# Changing a nanobody's interface with a DUF3168 protein

The target is a DUF3168 domain-containing protein from Maritalea, possibly one domain of a longer chain. Its site comprises the end of a helix, a loop and the strand that follows.

Target sequence: MADFALNLQTELVELLRNDAALTALIGSNKVFDAPRRGQRPPFIIIKSHDFSPRDAIATSLYDHEVELEFWHARGARELGFQVAERVVDLFLAYPFGVNFRAVRQNHRHTKTSIEQRTGWAKTLIGLRMTIEPLS

Starting nanobody: QVQLQESGGGLVQAGGSLRLSCAASGRTSSLAGMAWFRQTPGKEREFVAAITWDNGETLYADSVKGRLTISRGNAKNTVSLQMNVLKPDDTAVYYCAAQVKDGDYVENYWGQGTQVTVSS

Co-folded model of the target and the binder:
Amino acid sequence: MADFALNLQTELVELLRNDAALTALIGSNKVFDAPRRGQRPPFIIIKSHDFSPRDAIATSLYDHEVELEFWHARGARELGFQVAERVVDLFLAYPFGVNFRAVRQNHRHTKTSIEQRTGWAKTLIGLRMTIEPLS
Amino acid sequence: QVQLQESGGGLVQAGGSLRLSCAASGRTSSLAGMAWFRQTPGKEREFVAAITWDNGETLYADSVKGRLTISRGNAKNTVSLQMNVLKPDDTAVYYCAAQVKDGDYVENYWGQGTQVTVSS
Repeated sequence: MADFALNLQTELVELLRNDAALTALIGSNKVFDAPRRGQRPPFIIIKSHDFSPRDAIATSLYDHEVELEFWHARGARELGFQVAERVVDLFLAYPFGVNFRAVRQNHRHTKTSIEQRTGWAKTLIGLRMTIEPLS
Repeated sequence: QVQLQESGGGLVQAGGSLRLSCAASGRTSSLAGMAWFRQTPGKEREFVAAITWDNGETLYADSVKGRLTISRGNAKNTVSLQMNVLKPDDTAVYYCAAQVKDGDYVENYWGQGTQVTVSS
């Protein structure tokens, strides 16, 4: 049974890259599907993507948990909150499902921390979606 | 539970127009938005357009900008897709989708689709 993890990542990255409000906040081409070496903040990456079957009995439903990570300047706390809010608003309002049926989605958490070795701030955005195959 | 019913599909000549409609019924008190997708036989389903319910913001696929317009319909919980200057490449089954808030979740519902055929 296909889990559609790559399809979700593709739709999510394109959604964020194409949003004018996000582009105004962090610049063009600042959203990536994987950690990037040498990339200077600000940028957003998919930090992790976990998925598992929702039910052990005859189900095609998969629960996906995607953790986005927004790297930004330590003194840009407001930017961190603004970006996280826009990302969540887009995720909750966008009708995902080019290659799958998005059953439901929600925002799990937003967490902010400072990376001690570099001094950059990180804002973690936890997102969840339940997915099934198209019929 | 939400049910969606599409209507307005049909056969039209290239350059012509069609207006699709989709009505949501059932538990619609927390409707958050509605959208259209389409699928051509042998191709992947693609996003067409979406509209949010609270502020009416719209989103369009690049392939349809300037030709297709999504709007709220006159009837309650209805969305329309005005399709102008239709091309043969617009031939597809058009699916309606609706988003409903349920606690901390946004739940998605899908219609059965309506056929649009554009002849050359």

Numbering is sequential along each chain and follows no antibody scheme. Every structure here, and every gain, loss or tie, is computed rather than measured.

At the start, binder Ala35, Phe37, Phe47 and Ala50 gather around Pro95 in the target's loop. The binder's third variable loop, CDR3, runs along the target's strand, forming backbone hydrogen bonds with target Val103 and Gln105. Each mutant is made from the best design so far, the incumbent, and compared with it.

## CDR2 and CDR3 around the helix end

What L59R does to predicted binding is reduce it. Binder Leu59, in CDR2, rests against target Tyr94, whereas the arginine mutant cannot be placed reliably on the target. A long, charged side chain may suit this largely nonpolar patch poorly. The starting design stays.

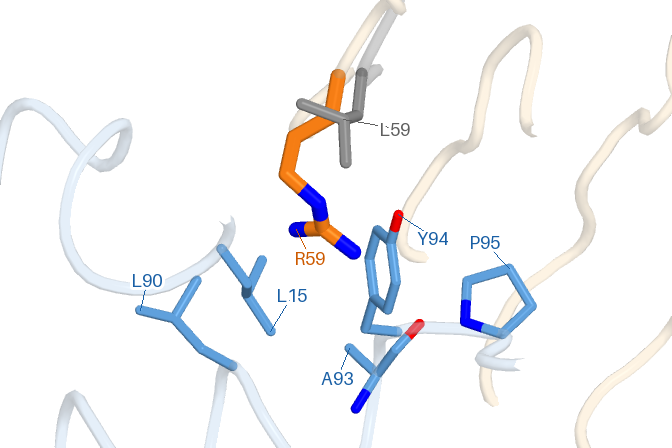
L59R is shown with the old side chain in gray, the new one in orange and target residues, including Leu90, Tyr94 and Pro95, in blue. These views use one predicted model apiece and draw its polar contacts as dashes; the discussion ignores those that don't recur across predictions.

Here is what V106R does to this binder: it raises predicted affinity greatly, and the mutant becomes the incumbent. Like valine, the arginine in CDR3 lies against target Leu92 and pairs its backbone with that of target Gln105. Elsewhere, binder Phe47 gains contact with target Tyr94. Arginine's hydrocarbon stem can supply nonpolar contact while its charged tip stays hydrated, but such similar contacts do not explain so large a gain.

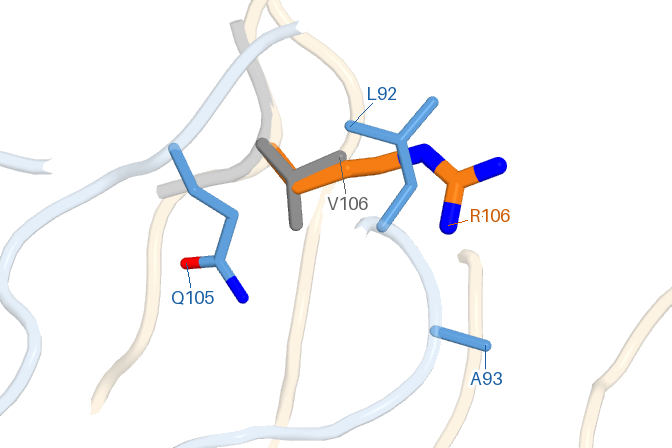
V106R is shown beside target Leu92, Ala93 and Gln105.

With Q99I and R106V together, the complex is predicted to hold far less tightly than the incumbent's, and both changes are dropped. No dependable pose emerges. Isoleucine cannot offer the side-chain hydrogen bond that binder Gln99 makes to the backbone of target Leu92. However, undoing V106R could account for much of the loss, so the cost of Q99I is unknown.

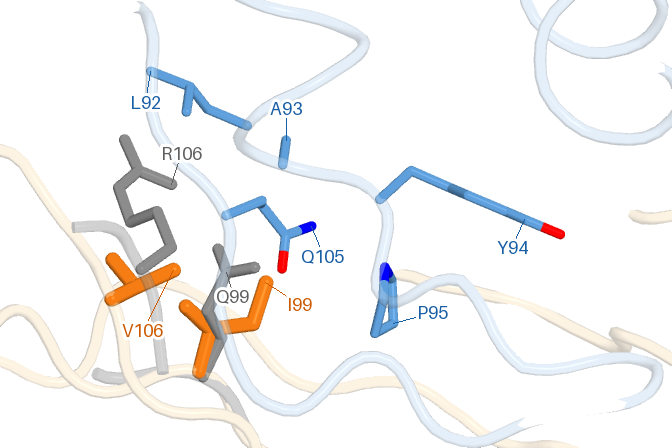
R106V and Q99I are laid onto the earlier pose, near target Leu92, Tyr94 and Gln105.

Computed binding places the A35V and L59V mutant below the incumbent, which stays. Binder Val35 keeps alanine's contact with target Pro95, but Val59 loses leucine's contact with target Tyr94 and finds no stable replacement. A salt bridge from binder Glu57 to target Arg86 also disappears. Either extra bulk at 35 or shorter reach at 59 could be responsible.

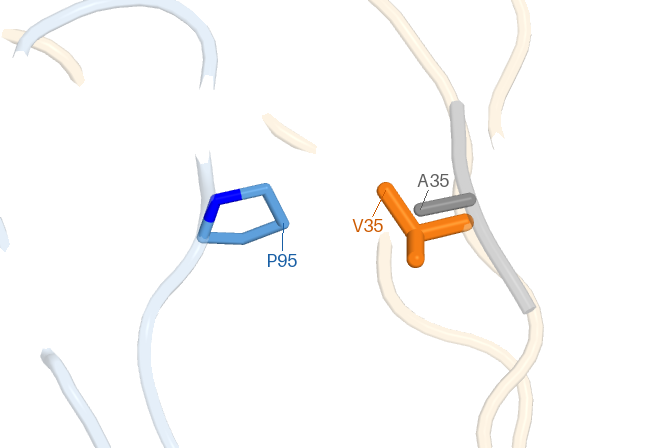
A35V is shown against target Pro95.

## CDR3 along the target's strand

What R106G does to modelled binding is reduce it sharply, so binder Arg106 stays. The mutant has no convincing placement. Glycine removes the side chain that meets target Leu92, and its flexibility may loosen the backbone that pairs with target Gln105.

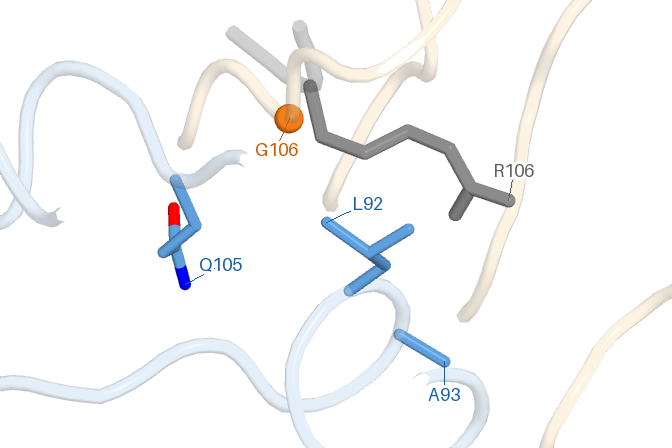
R106G is shown with target Leu92, Ala93 and Gln105.

Here is what Y105Q and R106L do together: they lower expected affinity greatly, and neither is kept. In the incumbent, binder Tyr105 lies across target Arg104 and Asn106 and hydrogen-bonds to target Arg128. The mutant gives up both that ring and the arginine beside target Leu92, and its pose is uncertain. The two effects cannot be separated.

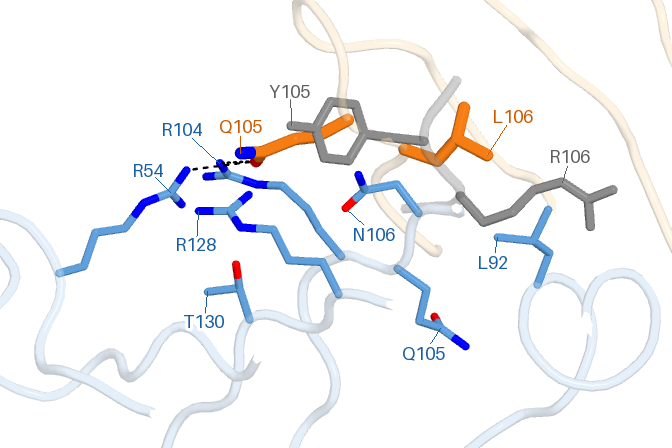
R106L and Y105Q are shown among target Leu92, Arg104, Gln105, Asn106 and Arg128.

The Y105W mutant is predicted to bind more tightly than the incumbent, and replaces it. Tyrosine's hydrogen bond goes, but tryptophan spreads over target Arg104, Gln105, Asn106 and Arg128. Broad aromatic rings sit well against arginine and amide side chains, which plausibly explains the gain. Binder Phe37, Arg45 and Ala97 also pick up contacts with target Tyr94, Val98 and Pro95, respectively.

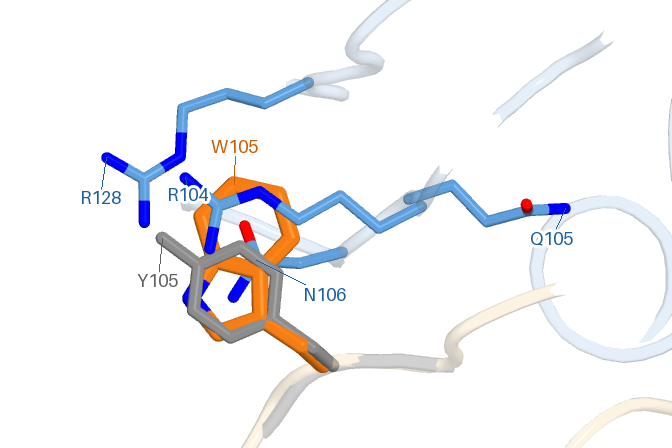
Y105W is shown against target Arg104, Gln105, Asn106 and Arg128.

Prediction puts D104E with N108S far below the incumbent, and the pair is discarded. Binder Asp104 only grazes target Gln105 and Asn106. Binder Asn108 is much more engaged: it touches target Pro95 and hydrogen-bonds to target Gln105 and the backbones of target Ala102 and Val103. Shortening it to serine is the likelier cause, although neither change is isolated and the mutant has no trustworthy pose.

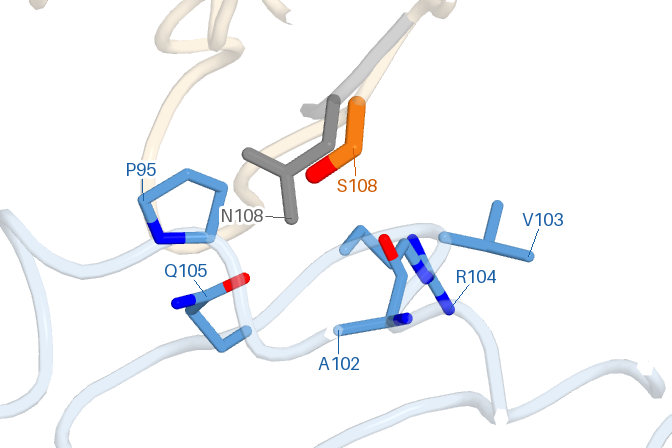
N108S is laid onto the earlier pose, beside target Pro95, Ala102, Val103 and Gln105.

What A50V and D104G do to predicted binding is improve it, and both are carried forward. Binder Ala50 by now has no consistent target contact, while valine just reaches target Ala93 and Pro95. Binder Gly104 trades aspartate's glancing contacts for a hydrogen bond from its backbone to target Asn106. Glycine may let CDR3 bend into that bond, but either change could supply the benefit.

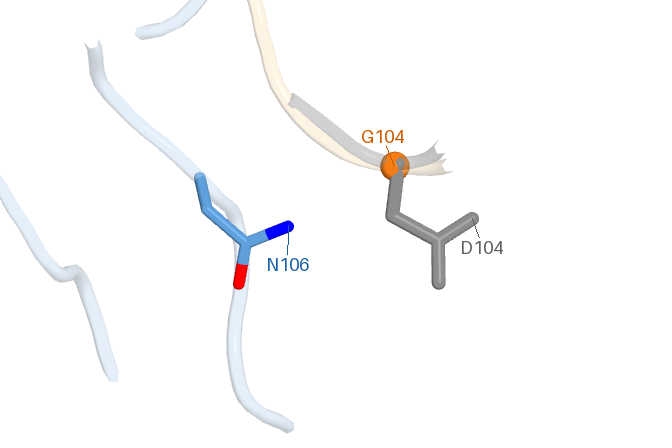
D104G is shown next to target Asn106.

## Between the target's loop and strand

Here is what N108Y does: it lowers computed affinity steeply, and the incumbent stays. Tyrosine keeps the backbone pairing with target Val103, contacts target Pro95, Ala102 and Gln105, and hydrogen-bonds to the backbone of target Tyr94. However, asparagine's bonds to target Ala102 and Gln105 are gone. Binder Phe47 and Val50 settle against target Pro95, while binder Phe37 loses target Tyr94 and binder Arg45 loses target Val98. Binder Arg106 also gives up a hydrogen bond to the backbone of target Leu92. The large ring seems to fit only by shifting the surrounding interface.

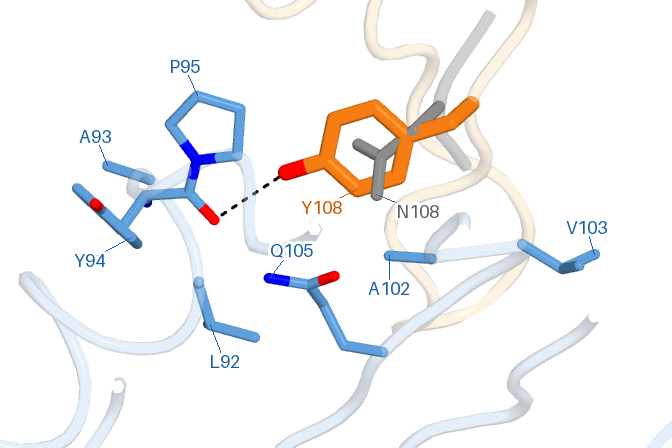
N108Y is shown among target Tyr94, Pro95, Ala102, Val103 and Gln105.

The N108R complex is expected to hold far less tightly than the incumbent's, so binder Asn108 remains. No clear binding arrangement replaces the one in which asparagine links the target's loop and strand. Arginine may be too long for this space, and its charge may be unwelcome near target Arg104.

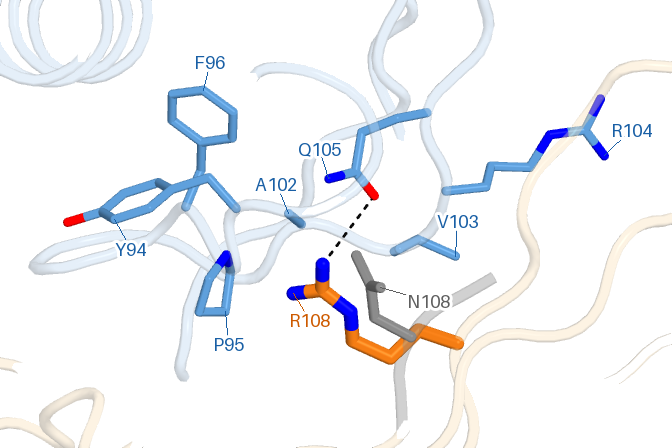
N108R is shown with target Pro95, Phe96, Ala102, Arg104 and Gln105.

## The CDR2 edge

In predicted binding, L59N comes out about level with the incumbent and is not adopted. Binder Leu59 now leans on target Leu90, whereas asparagine merely brushes target Asp19. Nonpolar contact here therefore appears dispensable, even though arginine is poorly tolerated in the starting design.

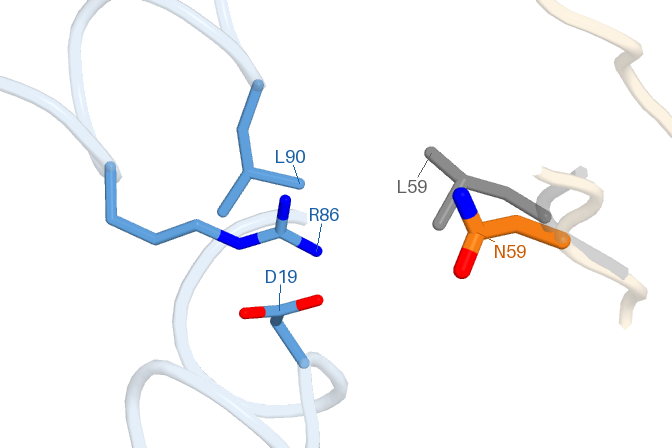
L59N is shown near target Asp19, Arg86 and Leu90.

## The CDR3 backbone and its side chains

What G104R and N108I do to modelled binding is essentially nothing, and the incumbent stays. Binder Arg104 keeps the backbone bond to target Asn106 and adds a hydrogen bond to the backbone of target His107. Binder Ile108 loses asparagine's side-chain bonds but fits against target Pro95, Ala102, Val103 and Gln105, with backbone pairing intact. Binder Glu107 gains contact with target Arg104, and binder Trp110 bonds to the backbone of target Ala102. Compact isoleucine may be an adequate substitute, or a gain from one change may hide a loss from the other.

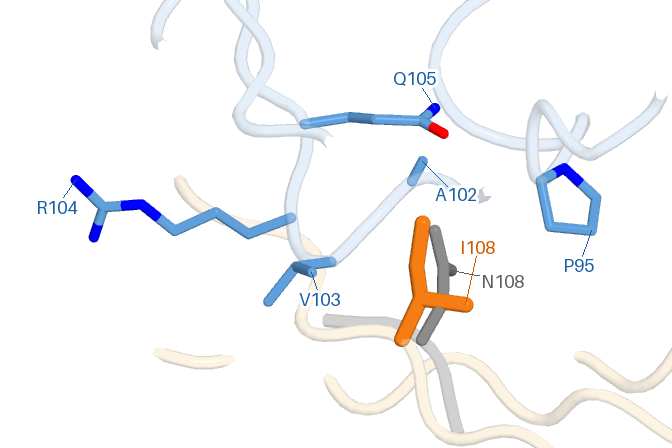
N108I is shown beside target Pro95, Ala102, Val103 and Gln105.

Here is what R106N does: it lowers predicted affinity, and it is set aside. Arginine's contacts with target Leu92 and Gln105 vanish as the binder takes a different pose, with the asparagine meeting target Arg17, Asn18, Thr23 and Ser28. The move suggests that arginine helps favor the original site.

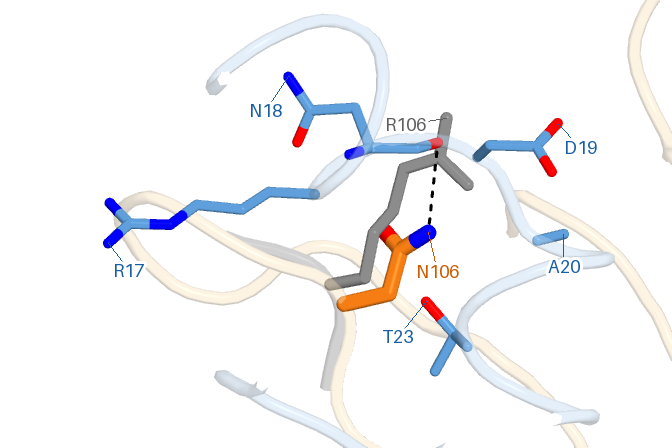
R106N is shown with the old binder laid onto the new pose, near target Arg17, Asn18 and Thr23.

The W105Y mutant is predicted to bind far less tightly than the incumbent, so tryptophan stays. Tyrosine still covers target Arg104 and Asn106, but no longer Gln105 or Arg128. Binder Phe37 loses target Tyr94, and binder Gly104 loses its bond to target Asn106. A salt bridge gained between binder Glu107 and target Arg104 does not make up the difference, which again points to the value of the broader ring.

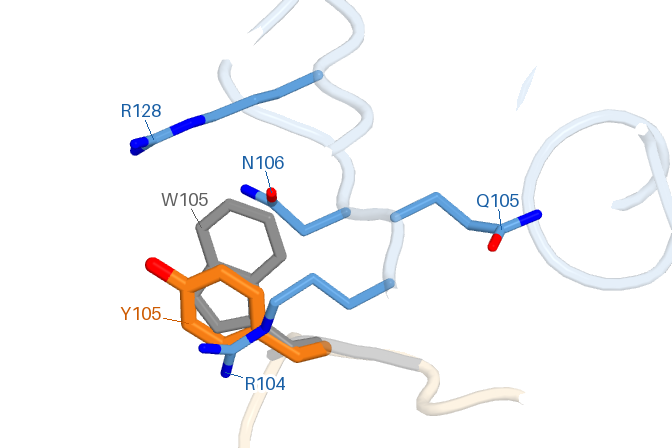
W105Y is shown against target Arg104, Gln105, Asn106 and Arg128.

Computation places R106Y with E107P far below the incumbent, and neither is kept. The mutant finds no credible pose. It replaces both the arginine that engages target Leu92 and a glutamate that only skims target Val103 and Arg104. Proline restricts the backbone and may disturb strand pairing on either side, though losing arginine could be enough by itself.

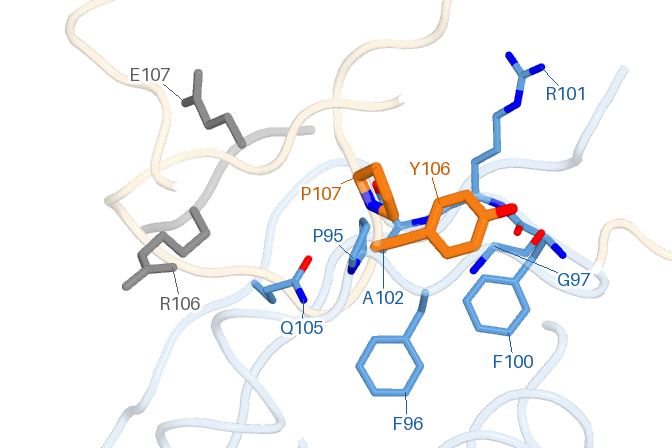
R106Y and E107P are laid onto the earlier pose, with target Pro95, Phe96, Arg101, Ala102 and Gln105.

## The whole interface

The best design carries A50V, D104G, Y105W and V106R. It is predicted to bind far better than the starting nanobody, and its interface is modelled with confidence.

Final sequence: QVQLQESGGGLVQAGGSLRLSCAASGRTSSLAGMAWFRQTPGKEREFVAVITWDNGETLYADSVKGRLTISRGNAKNTVSLQMNVLKPDDTAVYYCAAQVKDGGWRENYWGQGTQVTVSS

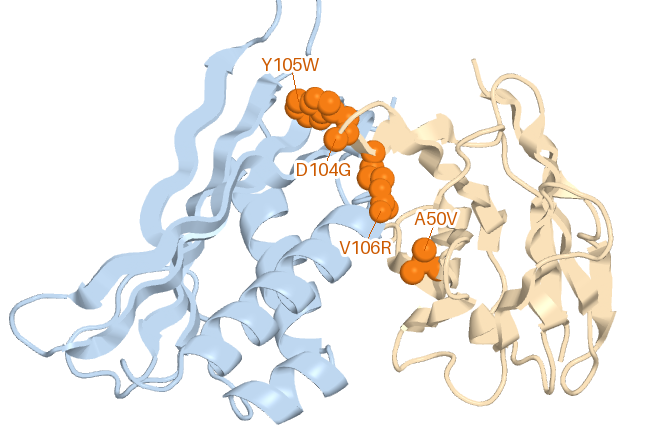
The final complex is shown with the target in pale blue, the binder in pale orange and side chains that differ from the start as orange spheres.

The predictions favor a CDR3 that pairs with the target's strand through the backbones of binder positions 106 and 108. The clearest side-chain preferences are arginine at binder 106, beside target Leu92, and tryptophan at binder 105, spanning target Arg104 to Asn106 and Arg128. Binder 108 appears to need a compact residue: asparagine serves, and isoleucine is tolerated alongside G104R. Binder Val50 and Gly104 are favored as a pair.

Around these, binder Phe37, Glu44, Arg45, Phe47 and Trp110 hold the target's loop, Gln99 bonds to target Leu92, and Glu57 pairs with target Arg86, although none is tested alone. Binder 59 accepts leucine or asparagine.

In the binder, the predictions argue against arginine at 59, a smaller ring at 105, giving up arginine at 106, and large side chains such as tyrosine or arginine at 108. Proline at 107 and serine at 108 are also suspect, though each appears only with another change.